# Designing a nanobody against ribosomal protein bL21

The target was large ribosomal subunit protein bL21 from Bacteroidota.

Target sequence: MYVIVEIAGFQYKVYQDRFVYIPRLKQKEGENVTFNRVLLLERSGDVTIGTPFIKKIQVIGKVLSHIKSDKIIVFKKKRRKGYQIKQGHRQKLTKLKIISINME

Starting nanobody, numbered sequentially along the chain: QVQLQESGGGLVQAGGSLRLSCAASGSSFTIILMGWYRQAPGKEREFVATIHEGGKTAYADSVKGRFTISRDNAKNTVYLQMNSLKPEDTAVYYCAVWALPESVLGLIHIYWGQGTQVTVSS

A model of the two together, with the target as the first chain:
């Protein structure tokens, strides 16, 4: 069972009881956050697709921590040079655990 | 990166048919959804149809029964068969692909085609 959910302007494939790194949220560690912009739900082979969003569905996440990432360079074909290109800027991220996916 | 190549647009009389195609190329990704949006002059881009990697489809109400989306997973290509075309179907049609790169933790990358013009004359 997974969903595609929009969080902070980006879309994520997420699973219940798994975590994801997203742009830093305002909520403190331990707080819950609700997201309603869900594009797709897959459950045991059954797929529901939004047009573009599924109605009456919510994803609840728990803020685990706020971190600064190490800069990840994604120039895969130039790995020696890719590690050097954008050092020194770390993105502010939130580690978010998906604790429930509820349909009404 | 994913690159998209659209084809199949053109001018057609009302009641006619067109078939759009969009091929995705690139490496190190899984394509979860492929689909089509359209934008008429002076209007916002609107949803037309999508197809999941498992074959499930969704359509806008305005095209149900007239348009059929299909997908060839081996070729990473999505098709839109447009039948019984109406002047209100005139728009630029954009291919859209939802891709999950292997090296990114759950973040979906959305790729858009350049657009292909469909013009339906009365």
């Amino acid at each position: 069972m997974y969903v595609i959910v929009e969080i902070a302007g980006f879309q994520y494939k997420v699973y219940q009881d798994r975590f994801v790194y997203i742009p830093r949220l305002k909520q403190k560690e331990g707080e819950n956050v609700t997201f309603n912009r869900v594009l797709l739900l897959e459950r045991s082979g059954d797929v529901t697709i939004g047009t573009p969003f599924i109605k009456k569905i919510q994803v609840i996440g728990k803020v685990l921590s706020h971190i600064k990432s190490d800069k990840i360079i994604v120039f895969k074909k130039k790995r020696r040079k890719g590690y050097q290109i954008k050092q020194g800027h770390r993105q502010k991220l939130t580690k978010l655990k998906i604790i429930s996916i509820n349909m009404e | 990166q994913v690159q998209l190549q659209e084809s199949g647009g053109g001018l057609v009389q009302a009641g006619g048919s067109l078939r759009l195609s969009c091929a995705a190329s690139g490496s190190s990704f899984t394509i979860i959804l492929m689909g089509w949006y359209r934008q008429a002059p002076g209007k916002e881009r609107e949803f037309v149809a999508t197809i999941h990697e498992g074959g499930k489809t969704a359509y806008a109400d305005s095209v149900k029964g007239r348009f059929t989306i299909s997908r060839d997973n081996a070729k990473n290509t999505v098709y839109l068969q447009m039948n019984s075309l109406k002047p209100e179907d005139t728009a630029v049609y954009y291919c859209a692909v939802w891709a999950l790169p292997e090296s990114v933790l759950g973040l979906i990358h959305i790729y858009w085609g350049q657009g292909t013009q469909v013009t339906v004359s009365s």

All structures and outcomes here are computational predictions, and none was measured in an assay.

## Round 1: Ser28Gly/Ile108Val/Ile110Thr

Ser28Gly/Ile108Val/Ile110Thr ranked worse than the starting design. Position 28, in CDR1, had no steady contact either way. In CDR3, Val108 kept isoleucine's contacts and added the target's Lys13. Thr110 hydrogen-bonded to the target's Gln11, against which Ile110 had packed, while the binder's Trp98 lost its bond to that glutamine. One polar partner may simply have displaced another.

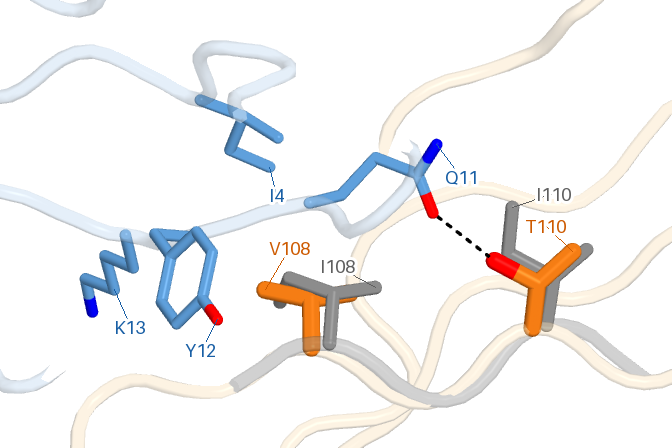
Ile108Val/Ile110Thr near target Ile4, Gln11, Tyr12 and Lys13, with old side chains gray, new ones orange and target residues blue. Throughout, dashed lines are the polar contacts of just the one model drawn; the text counts only contacts that most of the models share.

## Round 2: Leu100Trp

Leu100Trp, in CDR3, was expected to hurt binding. Leucine had only grazed the target's Lys13, whereas the larger tryptophan packed against it, as did the binder's Ile108. These added contacts did not explain the decline.

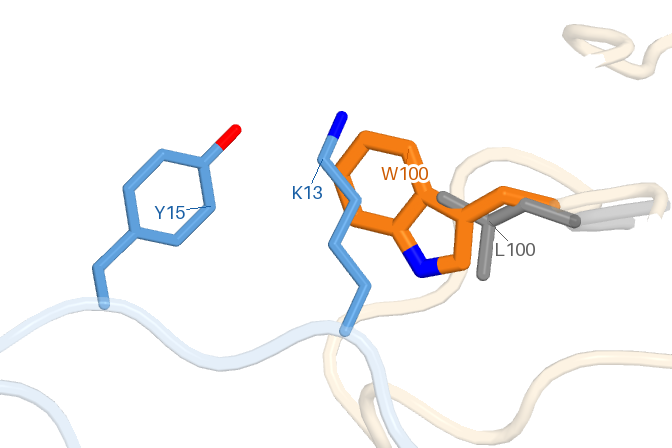
Leu100Trp beside target Lys13 and Tyr15.

## Round 3: Ser28Tyr/Lys56Arg/Ile108Leu

Ser28Tyr/Lys56Arg/Ile108Leu ranked below the starting design. Tyr28 found no steady partner. In CDR2, Arg56 preserved lysine's contacts with target Val47 and Ile49 and added a salt bridge to Asp46. Leu108 traded target Tyr12 for Ile4. The binder also lost its Ile32 packing and Trp98 hydrogen bond, perhaps outweighing the salt bridge.

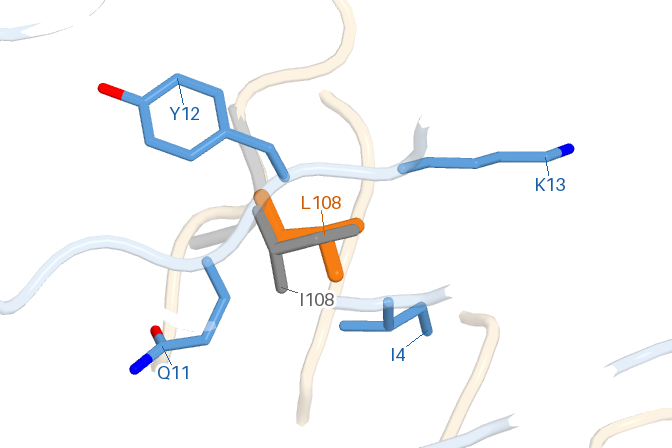
Ile108Leu among target Ile4, Gln11, Tyr12 and Lys13.

## Round 4: Thr30Ser/His52Phe/His109Gly

Thr30Ser/His52Phe/His109Gly ranked far worse, and the complex could not be modelled reliably. Of the replaced residues, only His52 in CDR2 had held the target steadily, hydrogen-bonding to its Tyr2 and packing against Leu40 and Val47. Phenylalanine cannot make that bond, making it a suspect, although glycine might also have loosened CDR3.

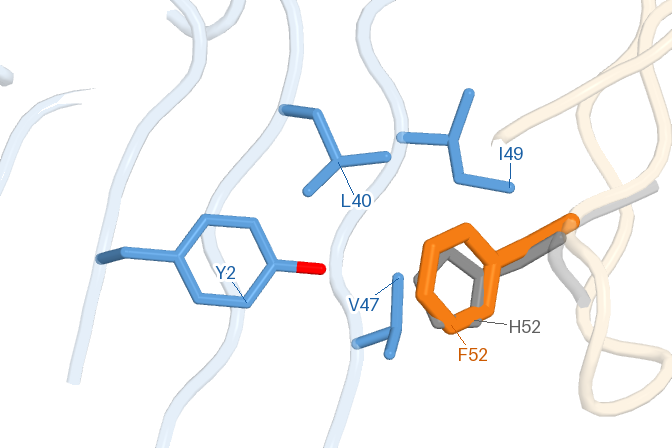
His52Phe near target Tyr2, Leu40, Val47 and Ile49.

## Round 5: Leu107Glu

The CDR3 substitution Leu107Glu was expected to weaken binding. Leucine had rested against the target's Phe10 and Tyr12, but glutamate retained only Tyr12. A charged group probably suited this aromatic surface poorly.

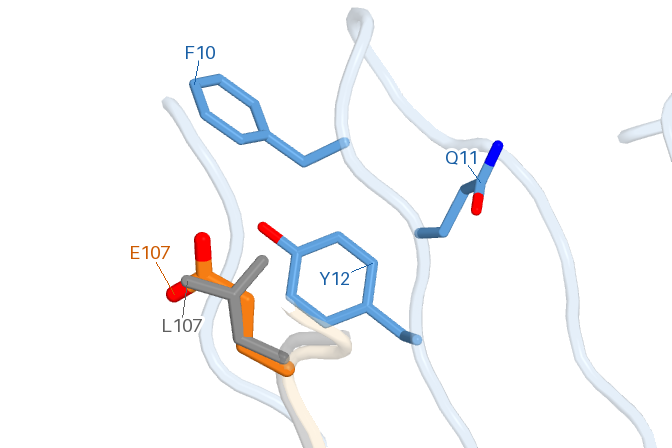
Leu107Glu beside target Phe10, Gln11 and Tyr12.

## Round 6: His52Thr/Gly106Thr/Ile108Asn

With His52Thr/Gly106Thr/Ile108Asn, the design ranked much worse and had no trustworthy placement on the target. Besides replacing His52, it altered both CDR3 residues that had paired backbone to backbone with a target strand: Gly106 with Lys13, and Ile108 with Gln11. Any of the three substitutions could have been responsible.

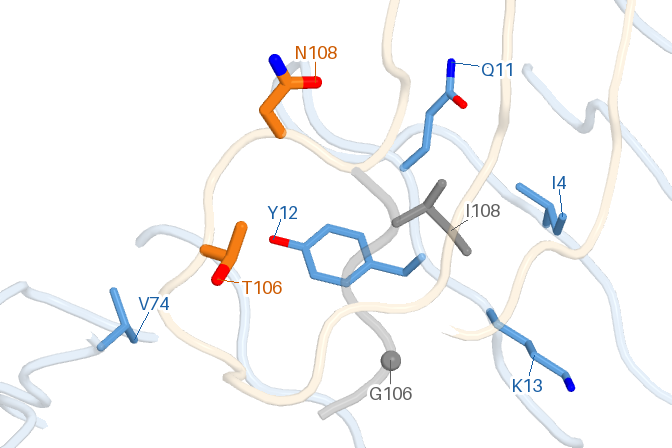
Gly106Thr/Ile108Asn laid onto the earlier design's pose, near target Gln11, Tyr12 and Lys13.

## Round 7: Ser28Gly/Thr50Ser/Tyr59Gln

Ser28Gly/Thr50Ser/Tyr59Gln ranked better and became the best design so far. Position 28 remained without steady contact, and CDR2 positions 50 and 59 still only brushed target Ile49 and Thr51, respectively.

The contacts changed elsewhere. The binder's Leu33 shifted from target Leu40 to Ile49, its framework Phe47 gained target Pro52, and its Ile32 left target Ile4. Smaller side chains may have let the surfaces settle differently, but no single substitution could be credited.

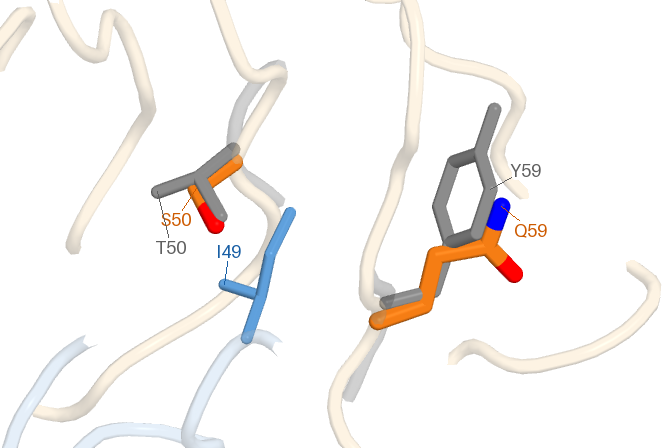
Thr50Ser/Tyr59Gln with target Ile49.

## Round 8: Leu33Phe/Ser50Thr/Ile110Thr

Leu33Phe/Ser50Thr/Ile110Thr was expected to hurt considerably. In CDR1, Phe33 packed against target Ile4, Leu39 and Leu40 instead of Ile49, which the restored Thr50 hardly touched. As in round 1, Thr110 bonded to target Gln11 and the binder's Trp98 let go. Either that exchange or the bulkier ring could have been costly.

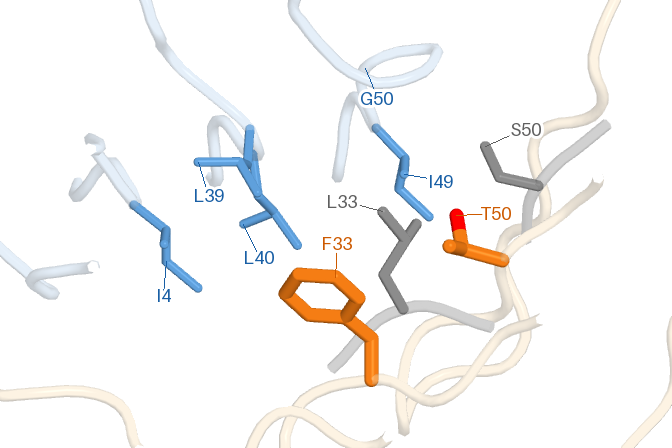
Leu33Phe/Ser50Thr near target Ile4, Leu39, Leu40 and Ile49.

## Round 9: His52Arg/Lys56Tyr/Leu105Pro

His52Arg/Lys56Tyr/Leu105Pro ranked far below the best design so far, with no dependable model of the complex. His52 and Lys56 had supplied CDR2's hydrogen bonds, to target Tyr2 and the backbone of Val47. Leu105 had merely skimmed target Val20, but proline could have constrained CDR3. These effects could not be separated.

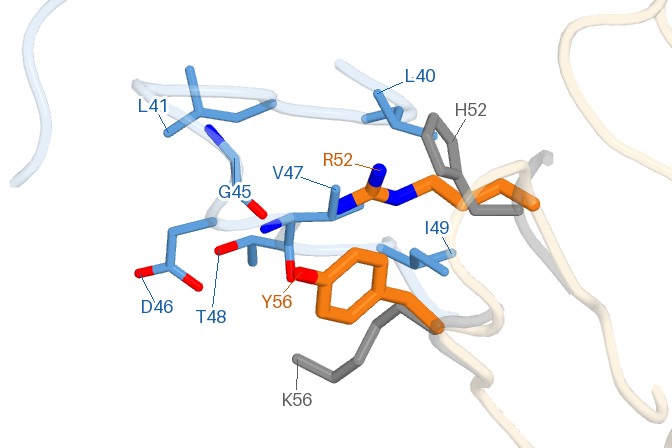
His52Arg/Lys56Tyr laid onto the earlier design's pose, near target Leu40, Asp46, Val47 and Ile49.

## Round 10: Leu33Tyr

Leu33Tyr alone ranked much worse. Like phenylalanine, tyrosine left target Ile49 and reached Ile4 and Leu40. The binder lost the hydrogen bonds from Lys56 to target Val47 and from Trp98 to target Gln11. Together with round 8, this suggested that an aromatic ring here was too bulky and disturbed neighboring loops.

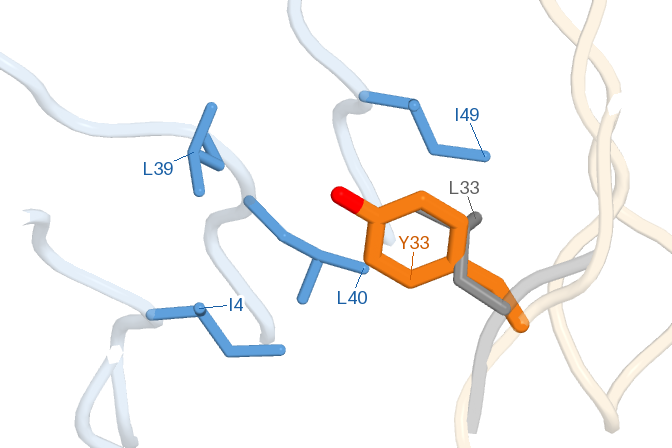
Leu33Tyr among target Ile4, Leu39, Leu40 and Ile49.

## Round 11: Ile108Thr

Ile108Thr was expected to hurt binding badly. Threonine kept the backbone pairing with target Gln11 and added another bond to that backbone, but gave up isoleucine's packing against target Ile4 and Tyr12. The binder's Ile32 regained target Ile4, while its Trp98 bond disappeared. Nonpolar packing here apparently mattered more than an extra hydrogen bond.

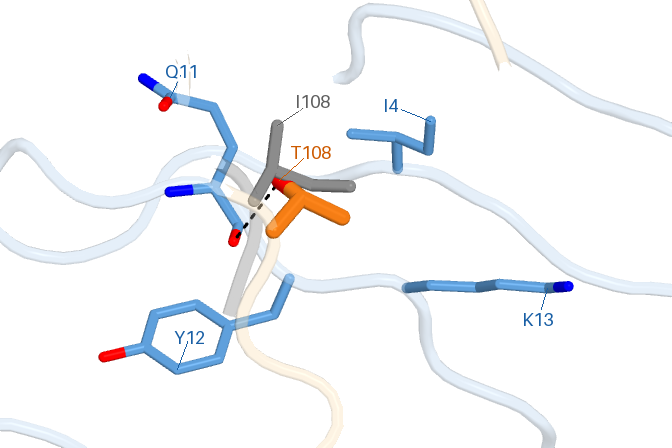
Ile108Thr among target Ile4, Gln11, Tyr12 and Lys13.

## Round 12: Leu105Met

Leu105Met ranked about the same and was not kept. Flexible methionine packed against the target's Tyr21, whereas leucine had only grazed Val20. This position seemed to tolerate either nonpolar side chain.

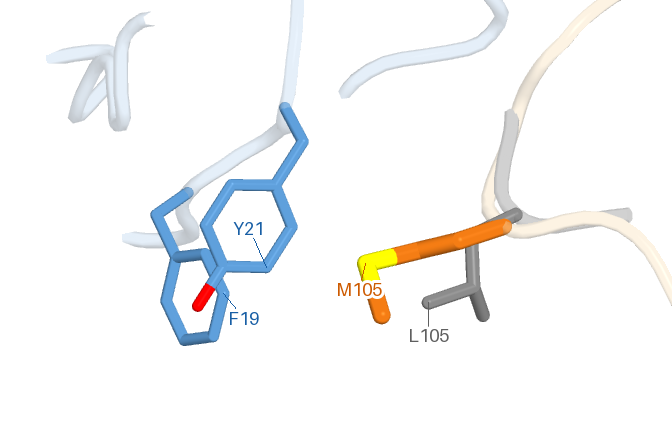
Leu105Met beside target Phe19 and Tyr21.

## Round 13: Leu107Tyr

The design carrying Leu107Tyr ranked worse. Tyrosine retained both of leucine's target partners, Phe10 and Tyr12, and the binder's Ile108 gained target Lys13, so the contacts offered no clear cause. Alongside the glutamate result, this hinted at a preference for a compact, wholly nonpolar side chain.

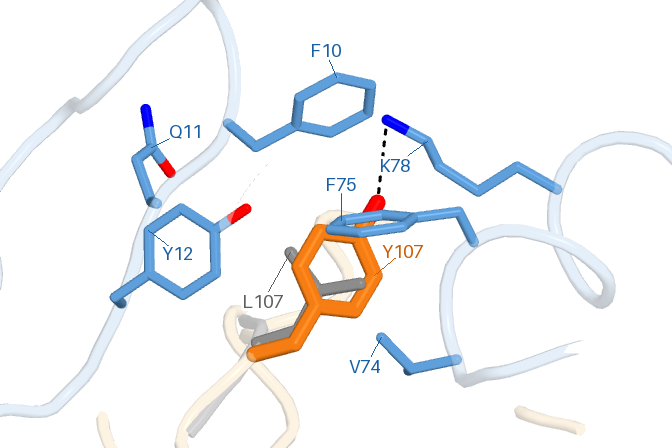
Leu107Tyr near target Phe10, Tyr12, Phe75 and Lys78.

## Round 14: Gly106Asn

Gly106Asn was expected to help, and it was carried forward into the best design so far. Glycine had offered only a backbone bond to the target's Lys13. Asparagine preserved it, added another bond to the Lys13 backbone and packed against target Val20. Its short amide side chain probably reinforced the pairing between CDR3 and the target strand.

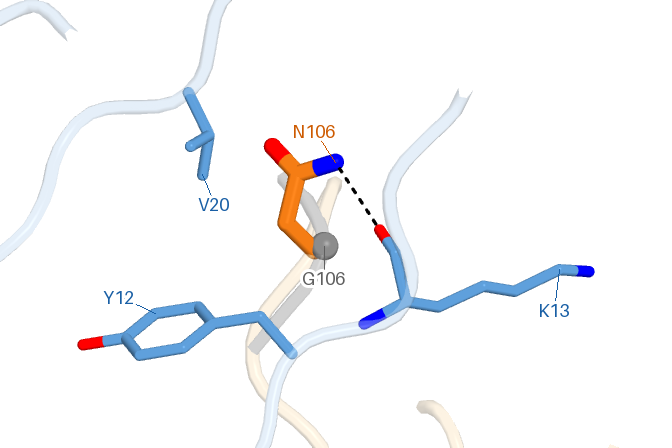
Gly106Asn beside target Tyr12, Lys13 and Val20.

## Round 15: Ser50Thr/His52Phe/Asn106Gly

Ser50Thr/His52Phe/Asn106Gly ranked far worse. Phe52 still packed against target Leu40 and Val47 but lacked histidine's bond to Tyr2. Gly106 surrendered asparagine's extra bond and packing, undoing the previous gain. Thr50 stayed marginal, and the binder's Leu33 regained target Leu40. The two missing hydrogen bonds plausibly both contributed.

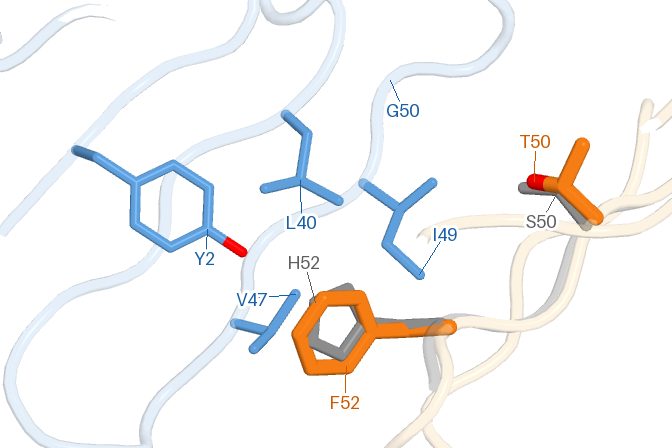
Ser50Thr/His52Phe near target Tyr2, Leu40, Val47 and Ile49.

## Round 16: Asn106Val

Asn106Val was expected to hurt. Valine kept the backbone pairing with target Lys13 and packed against both Val20 and Tyr12, but its side chain could not hydrogen-bond. This suggested that asparagine's advantage came from its amide rather than from filling space alone.

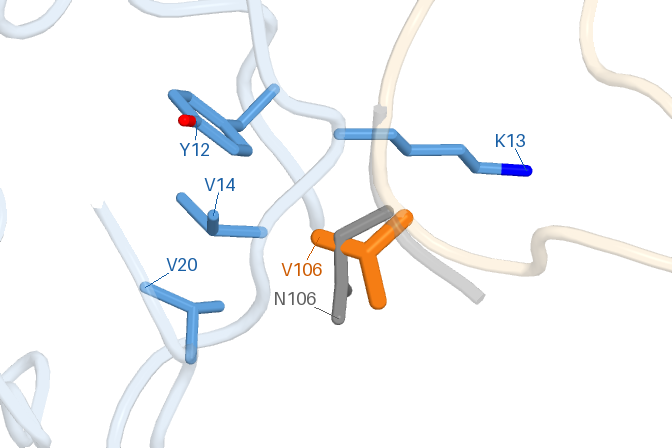
Asn106Val among target Tyr12, Lys13, Val14 and Val20.

## Round 17: Lys56Arg/Ala58Ile/Asn106Ala

Lys56Arg/Ala58Ile/Asn106Ala ranked much worse than the best design so far. Arg56 again formed a salt bridge with target Asp46, but lost the Val47 backbone bond and Ile49 packing. Ile58, in CDR2, kept alanine's contact with target Ile49 and added Thr51, while Ala106 retained only its backbone pairing. The binder's Phe47 left target Pro52, and its Trp98 lost the Gln11 bond while gaining target Ile4. The new contacts apparently could not offset these losses.

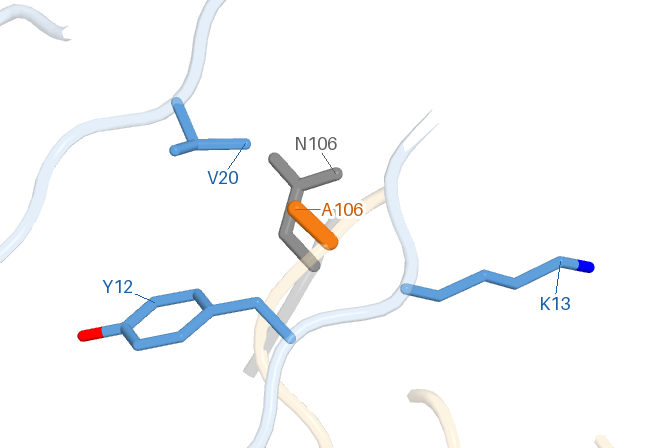
Asn106Ala beside target Tyr12, Lys13 and Val20.

## The final design and what the target wants

The best design overall carried Ser28Gly/Thr50Ser/Tyr59Gln/Gly106Asn. It ranked far better than the start, with a confidently predicted interface.

Final sequence: QVQLQESGGGLVQAGGSLRLSCAASGSGFTIILMGWYRQAPGKEREFVASIHEGGKTAQADSVKGRFTISRDNAKNTVYLQMNSLKPEDTAVYYCAVWALPESVLNLIHIYWGQGTQVTVSS

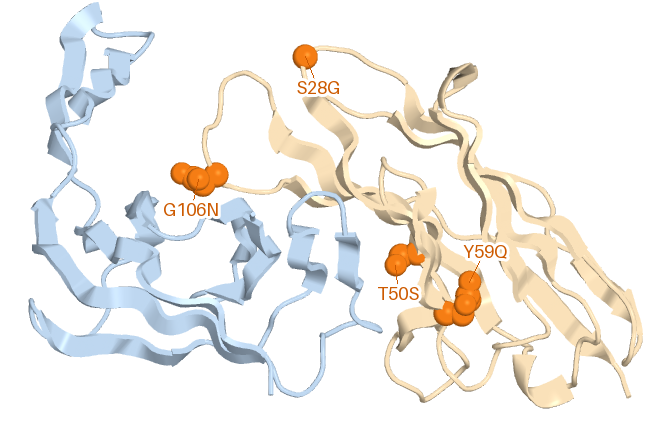
The whole final complex, with the target pale blue, the binder pale orange and side chains that differ from the start as orange spheres.

In CDR3, the predictions favored backbone pairing with the target's Gln11 to Lys13 strand, supported by a short amide at binder position 106. They preferred aliphatic side chains next to it: Leu107 against target Phe10 and Tyr12, and Ile108 against target Ile4 and the paired strand. Every variant that lost the bond from binder Trp98 to target Gln11 ranked worse.

On the target's other patch, they favored binder residues that combined packing with a hydrogen bond: His52 to target Tyr2, and Lys56 to the backbone of target Val47. The binder's nonpolar Leu33 and Ala58 covered target Ile49, and its Phe47 covered target Thr51 and Pro52. Gly28, Ser50 and Gln59 were supported only as a group.

The predictions disfavored aromatic rings at binder position 33, tryptophan at 100, glutamate or tyrosine at 107, and threonine at 108. Replacing His52, Lys56 or Ile110 also fared poorly, though each was tested only in combination. A new contact was seldom expected to help when it came at the cost of an established one.